User: How does an antibody grip a surface of strands and loops where acidic side chains lie among small polar and hydrophobic ones? The target is a carboxypeptidase-like regulatory domain-containing protein from an unclassified Empedobacter, possibly just one domain of it.

Target sequence: MNKKLYSLKKIFFLTALFGGTFLFAQTKVTGTVEDVNGPIDQATVNVKGTNITTTTDADGLYQLTLEPGKYEIIVSKIGEPTTTQTINVLDENEISLDFFLQSIRILILAKSF

Starting antibody Fv: VH: QVQLKESGPGLVAPSQSLSITCTVSGFSLTKYKVNWVRQPPGKGLEWLGMIYYNGSAKYNSALKSRLSISKDNSKSQVFLKMNSLHTDDTARYYCARVERSSMHYWGQGTTLTVSS VL: DIQMTQSPASLSASVGETVTITCRASGNINNNLAWYQQKQGKSPQLLVYYADKLRDGVPSRFSGSGSGTQYSLKINSLQPEDFGSYYCQHHYIWPFTFGGGTKLEIK

Predicted starting complex, target first:
Amino acid sequence: MNKKLYSLKKIFFLTALFGGTFLFAQTKVTGTVEDVNGPIDQATVNVKGTNITTTTDADGLYQLTLEPGKYEIIVSKIGEPTTTQTINVLDENEISLDFFLQSIRILILAKSF
Amino acid sequence: QVQLKESGPGLVAPSQSLSITCTVSGFSLTKYKVNWVRQPPGKGLEWLGMIYYNGSAKYNSALKSRLSISKDNSKSQVFLKMNSLHTDDTARYYCARVERSSMHYWGQGTTLTVSS
Amino acid sequence: DIQMTQSPASLSASVGETVTITCRASGNINNNLAWYQQKQGKSPQLLVYYADKLRDGVPSRFSGSGSGTQYSLKINSLQPEDFGSYYCQHHYIWPFTFGGGTKLEIK
Repeated sequence: MNKKLYSLKKIFFLTALFGGTFLFAQTKVTGTVEDVNGPIDQATVNVKGTNITTTTDADGLYQLTLEPGKYEIIVSKIGEPTTTQTINVLDENEISLDFFLQSIRILILAKSF
Repeated sequence: QVQLKESGPGLVAPSQSLSITCTVSGFSLTKYKVNWVRQPPGKGLEWLGMIYYNGSAKYNSALKSRLSISKDNSKSQVFLKMNSLHTDDTARYYCARVERSSMHYWGQGTTLTVSS
Repeated sequence: DIQMTQSPASLSASVGETVTITCRASGNINNNLAWYQQKQGKSPQLLVYYADKLRDGVPSRFSGSGSGTQYSLKINSLQPEDFGSYYCQHHYIWPFTFGGGTKLEIK
């Protein structure tokens, strides 16, 4: 029965060989972290409340792999305020999410009016 | 000074392939992302794709099967290639330099007409 | 894909008036939004990035605001050179879609 429905879902189920349960695709979340000076090397990208973390490379690029769910993704670099974005992962193969970090000086000026 | 200039064939028959070249000056393609955007006559803007510093690219999902973006850093050129052209692909095609996730510098655009 | 709904589609106003153009995203874009101006026969030009940051050289009569799914471009004290088309675009989750545009005509 399910074998005939399998043709379009074979990509969906190929990852099941690795996971035991065959049901959840993983989504690649990629992007850049930048500030006013361009891409940021070695920024930390962390999923809030988890141990899922990575860092950006010399081009400011990062990659995470996530199952379906709602996440808060926190980006930090020493000397910069953290930046957070919420993402809702459904069944996408890949999501691109870029971050722009503001310096503490820029944030102080914006609050002062 | 930052400049981008698109060049392409102008007129192409349906079902043929397109190649448009974006020649840049005043900056390095190893330090900036570049977007491609098109605009059909009398219509709005459509994002086509973006090429990253390292040469990887992201594409408009509706066009991904027909679309390829590449670059040659040493020649300061970004390439947009599109196969299986339709009359609906008639548009002005722009390249633009991305900074802080937005297109701060645009080329003048080049017009492609797809007609028999 | 996140769709951007821009309103109004066209707008007529007099020099000196204040106008507001709005853009609604079909999902939260966390201020990942830009505004572009396109004068007839010209390339688009960036006005505002990250929802509320004015590009250097853009007159201060332009301002962006909003959050979540609702965003606005405000033009105070319209000048003759402000007529043209305005587009929003998100740069949150790819693909980076544009709004349908607003044609601003000066009376």

Model: Burying charged or polar groups costs them their water, so a binder must supply partners while also fitting the hydrophobic patches. Every structure and binding effect here is calculated, not measured. Numbering runs sequentially along each chain. HC and LC mark the binder's heavy and light chains, and unlabelled residues belong to the target. Each trial is compared with the parent, the best design so far.

User: HC Y53, in CDR-H2, packs against T32, P39 and D59 and hydrogen-bonds to E34. With HC Y53D, would the binder hold on more firmly?

Model: No, much less firmly, the prediction says, and no reliable pose emerges. Aspartate probably gives up the ring's packing while bringing negative charge near E34 and D59.

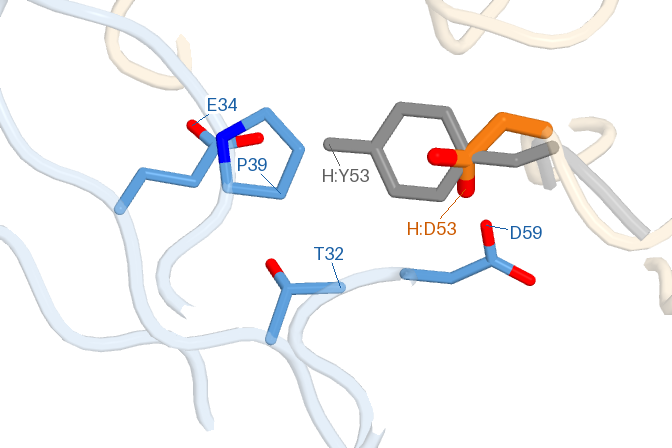
HC Y53D overlaid on the parent's pose near T32, E34, P39 and D59, with the old side chain gray, the new one orange and target residues blue. These views use one predicted model apiece and draw its polar contacts as dashes; the text counts only contacts that most of the models share.

User: HC K33, in CDR-H1, hydrogen-bonds to T32 and forms a salt bridge with D98. What happens to binding with HC K33T?

Model: Predicted binding gets much weaker, and the placement becomes uncertain. Threonine is short and neutral, so it presumably cannot replace the salt bridge.

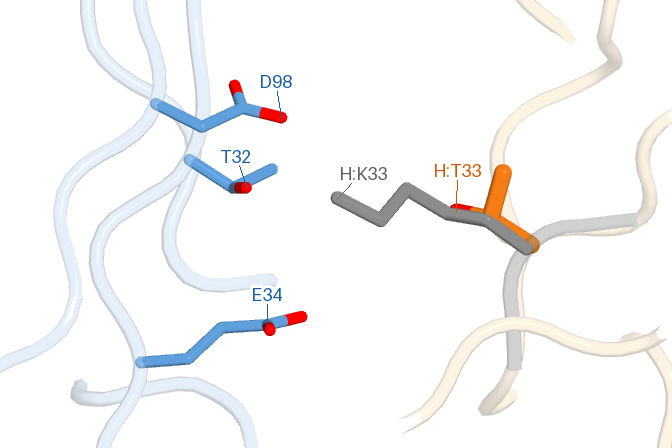
HC K33T overlaid on the parent's pose near T32, E34 and D98.

User: HC K33M + HC Y52R replaces that lysine and a CDR-H2 tyrosine resting on T32 and L61. Is the binder stickier?

Model: No, it is modelled as less sticky, without a dependable pose. Methionine lacks the charge and arginine the aromatic ring, but their effects cannot be separated.

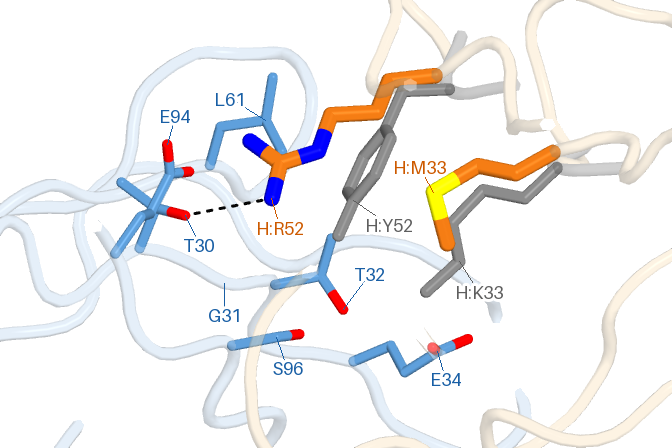
HC K33M + HC Y52R with T32, E34, L61 and nearby target residues.

User: HC K33T + LC I93Y also changes a CDR-L3 isoleucine that packs against I95. Gain, loss or no change?

Model: A large predicted loss, with the contacts unresolved. HC K33T alone is already very damaging, so this says little about LC I93Y.

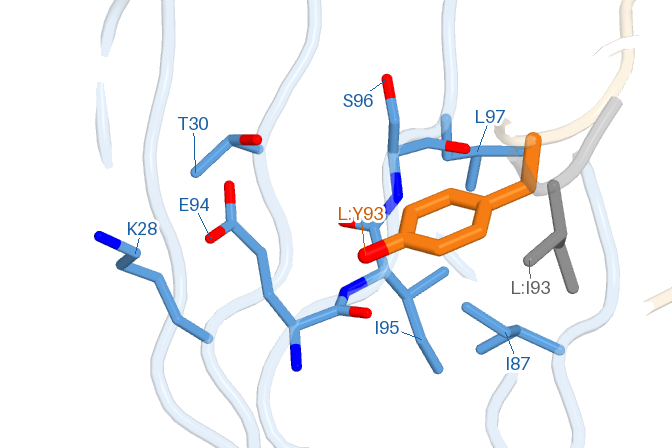
LC I93Y overlaid on the parent's pose near E94, I95 and S96.

User: HC Y53P + LC Y92R replaces the tyrosine bonded to E34 and a CDR-L3 tyrosine that grazes I87 and S96. How is the bound state affected?

Model: It is computed to be destabilised, and its geometry is unclear. Proline cannot make the bond to E34 and may distort the loop, though either mutation could be responsible.

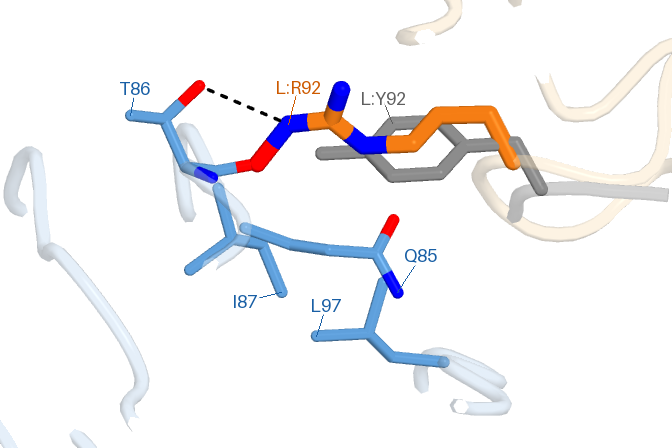
LC Y92R with Q85, T86, I87 and L97.

User: LC F96, in CDR-L3, only brushes the target's S96. How should LC F96Y rank against the parent?

Model: About level in predicted binding, so the parent stays. The new hydroxyl hydrogen-bonds to S96, perhaps only repaying the cost of shedding its water.

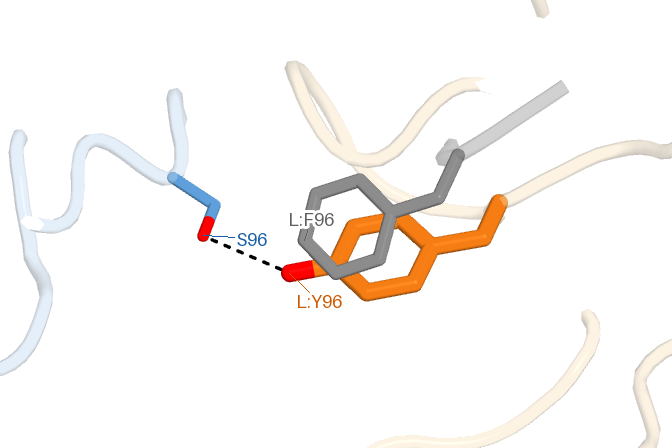
LC F96Y beside the target's S96.

User: HC Y53D + HC R100G removes the ring near E34 and a CDR-H3 arginine lying against F100. Would that give a firmer hold?

Model: No, a looser hold is expected, with no trustworthy pose. Both mutations remove packing surface. The drop is smaller than with HC Y53D alone, which the contacts do not explain.

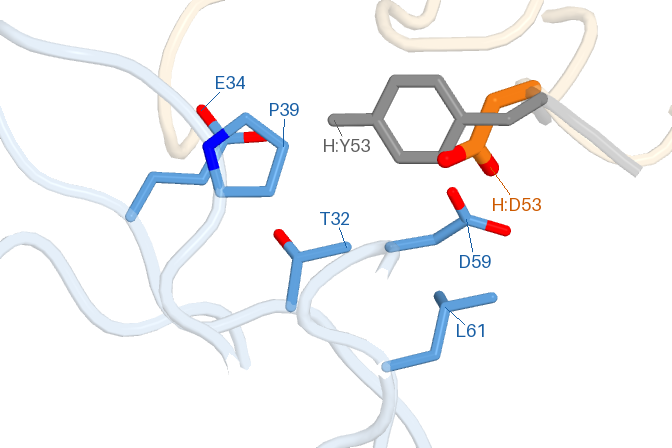
HC Y53D with T32, E34, P39, D59 and L61.

User: What happens if HC K33Y replaces the partner of T32 and D98?

Model: Computed binding weakens sharply, and the complex has no settled arrangement. Threonine, methionine and tyrosine differ in shape but are all neutral, which suggests the positive charge matters.

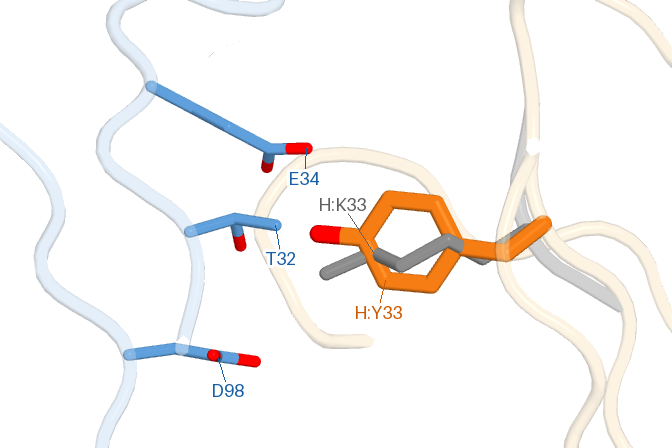
HC K33Y overlaid on the parent's pose near T32, E34 and D98.

User: LC N30, in CDR-L1, hydrogen-bonds to the backbone of T86. Does LC N30R make the binder stickier?

Model: No, less sticky in the prediction, and the docking is doubtful. Arginine may be too long to keep a bond that suits a compact amide.

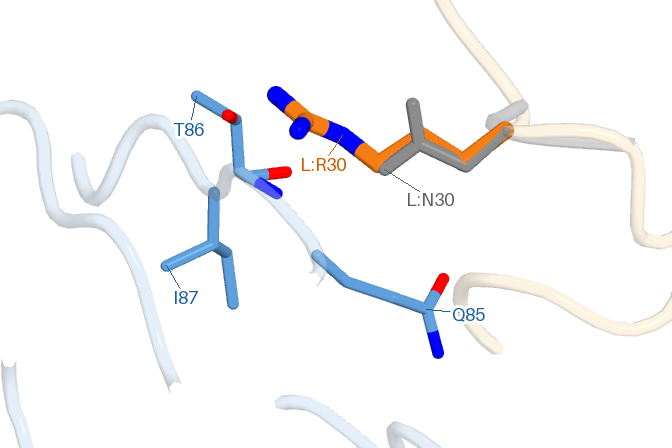
LC N30R overlaid on the parent's pose near Q85, T86 and I87.

User: HC N54, in CDR-H2, makes only glancing contact with D59 and L61. Gain, loss or no change from HC N54G?

Model: A predicted gain, and this becomes the parent. The backbone of HC G54 hydrogen-bonds to D59. Glycine probably lets the loop sit closer or turn more easily.

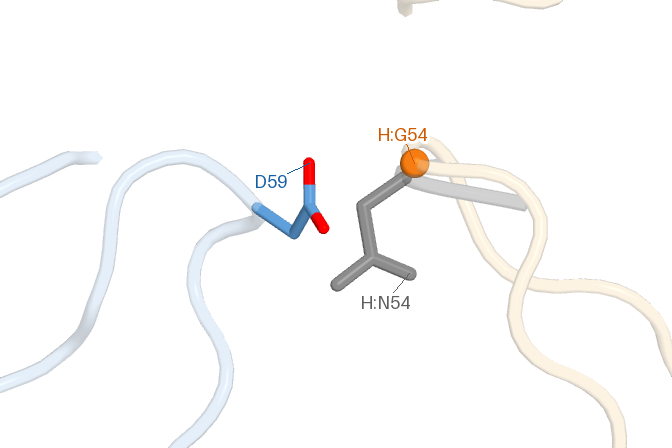
HC N54G beside D59, with the old binder overlaid on the new pose.

User: HC Y53I + HC G54H replaces both that glycine and the tyrosine contacting T32, E34, P39 and D59. What is the impact on the bound state?

Model: It is strongly destabilised in the model, and no convincing pose remains. Isoleucine cannot bond to E34 and histidine may crowd D59, but neither is tested alone.

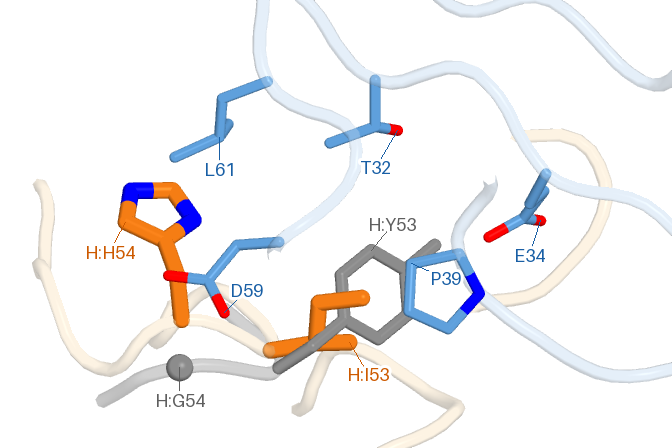
HC Y53I + HC G54H overlaid on the parent's pose near T32, E34, P39, D59 and L61.

User: In this parent, LC Y92 hydrogen-bonds to the backbone of N88, packs against I95 and pairs backbone to backbone with S96. HC Y53 keeps its contacts. Where does HC Y53R + LC Y92L rank?

Model: Far below the parent in predicted binding, with contacts too uncertain to describe. An arginine facing acidic residues is not enough here, possibly because two rings and their hydroxyls are lost together.

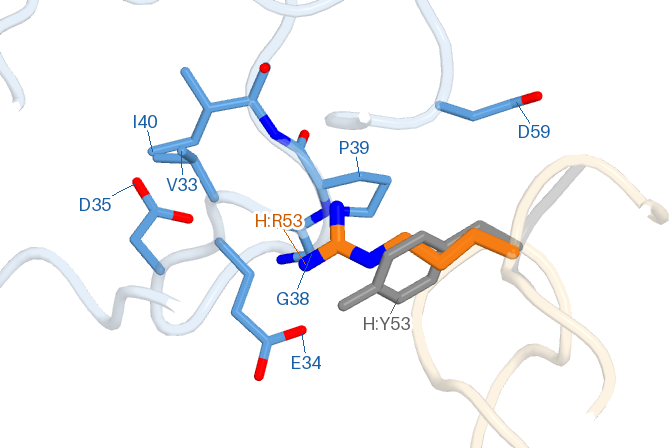
HC Y53R overlaid on the parent's pose near E34, D35, P39 and D59.

User: LC F96 now packs against the target's S96. Would LC F96R hold the target more firmly?

Model: Yes, much more firmly by prediction, making it the new parent. The arginine hydrogen-bonds to S96. Tyrosine does so too without benefit, so that bond alone does not explain the gain. Positive charge may suit this acidic surface, although no salt bridge appears.

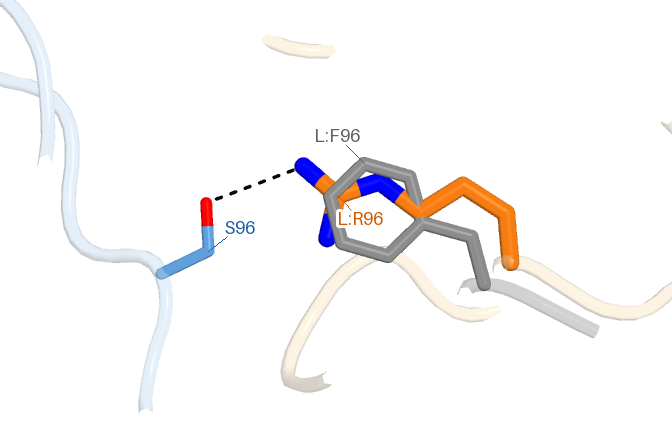
LC F96R beside the target's S96.

User: LC I93 packs against E92 and I95, while LC R96 bonds to S96. What happens with LC I93R + LC R96Q?

Model: Modelled binding gets weaker. LC R93 still touches E92 but loses I95, and LC Q96 has no lasting target contact. HC K58 also ends up near the like-charged K28. Any of these could contribute.

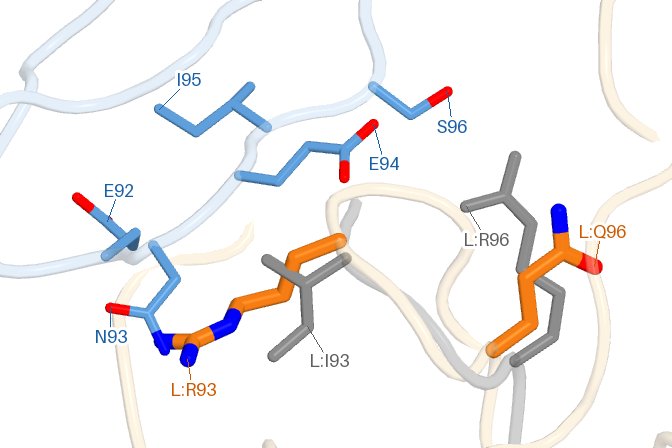
LC I93R + LC R96Q with E92, N93, E94, I95 and S96.

User: HC K58, in CDR-H2, forms a salt bridge with E94, and LC N32, in CDR-L1, grazes S96. Is HC K58R + LC N32E stickier?

Model: Yes, it is predicted to be stickier, and both mutations carry forward. HC R58 keeps the salt bridge, and LC E32 lightly touches S96 and L97. Arginine's broader charged group may pair better with E94, but the contacts change little and neither mutation can claim the credit.

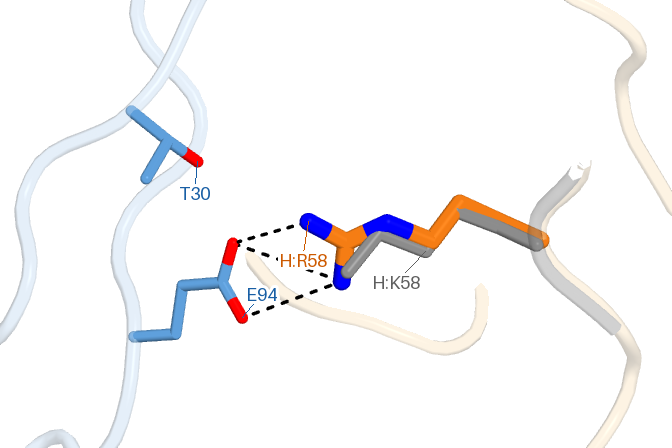
HC K58R with T30 and E94.

User: LC N31, in CDR-L1, has no persistent contact with the target. Gain, loss or no change from LC N31G?

Model: Essentially no computed change, so it is not kept. The glycine makes no steady contact either. Elsewhere, the backbone of HC R100 gains a hydrogen bond to E34 while LC I93 loses its packing on E92, and these may offset each other.

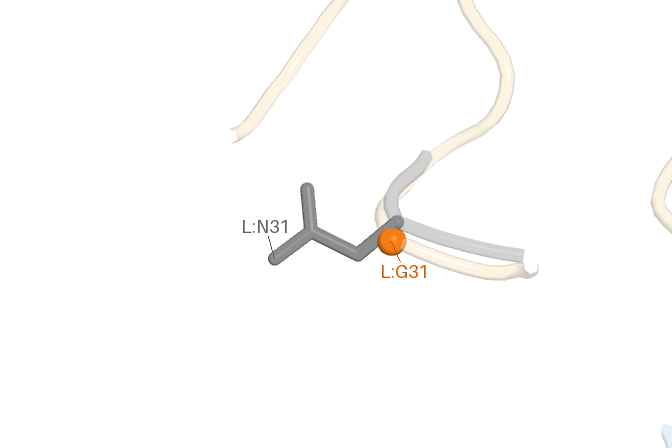
LC N31G, with no target residue close enough to be drawn.

User: HC S101, in CDR-H3, hydrogen-bonds to D98. How does HC S101Y affect the bound state?

Model: The prediction has it greatly destabilised. The tyrosine packs against D98 and F100, but the hydrogen bond is gone. A bulky ring probably covers the carboxylate without satisfying it.

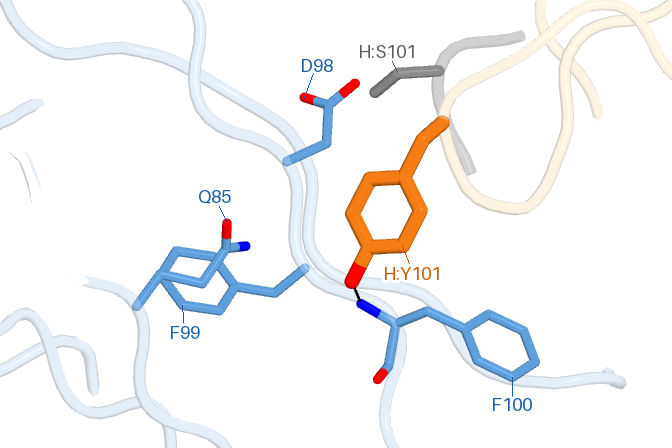
HC S101Y with Q85, D98, F99 and F100.

User: Which design comes out best overall?

Model: The one carrying HC N54G + HC K58R + LC N32E + LC F96R. Its predicted binding is far better than the start's, and its interface is modelled with confidence.

Final sequences: VH: QVQLKESGPGLVAPSQSLSITCTVSGFSLTKYKVNWVRQPPGKGLEWLGMIYYGGSARYNSALKSRLSISKDNSKSQVFLKMNSLHTDDTARYYCARVERSSMHYWGQGTTLTVSS VL: DIQMTQSPASLSASVGETVTITCRASGNINNELAWYQQKQGKSPQLLVYYADKLRDGVPSRFSGSGSGTQYSLKINSLQPEDFGSYYCQHHYIWPRTFGGGTKLEIK

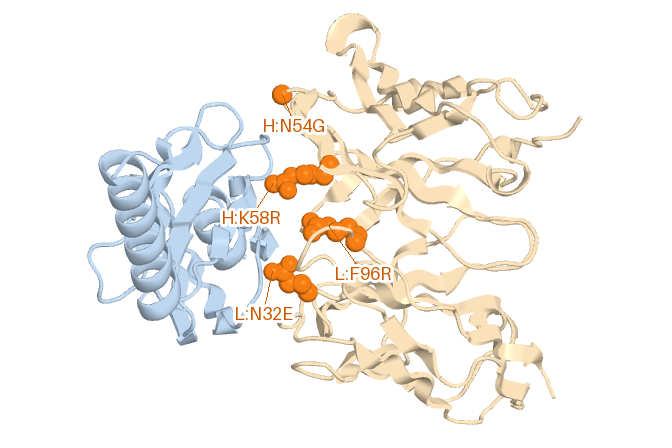
The final complex, with the target pale blue, the binder pale orange and side chains that differ from the start as orange spheres.

User: So what does this target want from a binder?

Model: The predictions favor well-fitted partners for its acidic residues. D98 takes lysine at HC 33 and a small hydroxyl at HC 101. E34 takes tyrosine at HC 53, whose ring also covers T32 and P39. D59 meets the backbone of glycine at HC 54, and E94 pairs with a positive side chain at HC 58, where arginine is favored together with LC E32.

On the light chain, they favor arginine at LC 96 facing the target's S96, and a compact amide at LC 30 for the backbone of T86. HC Y52, HC R100, LC Y92, LC I93 and LC W94 supply packing, though none is tested alone.

They argue against neutral residues at HC 33, aspartate or other loss of the tyrosine at HC 53, a bulky ring at HC 101 and a long arginine at LC 30.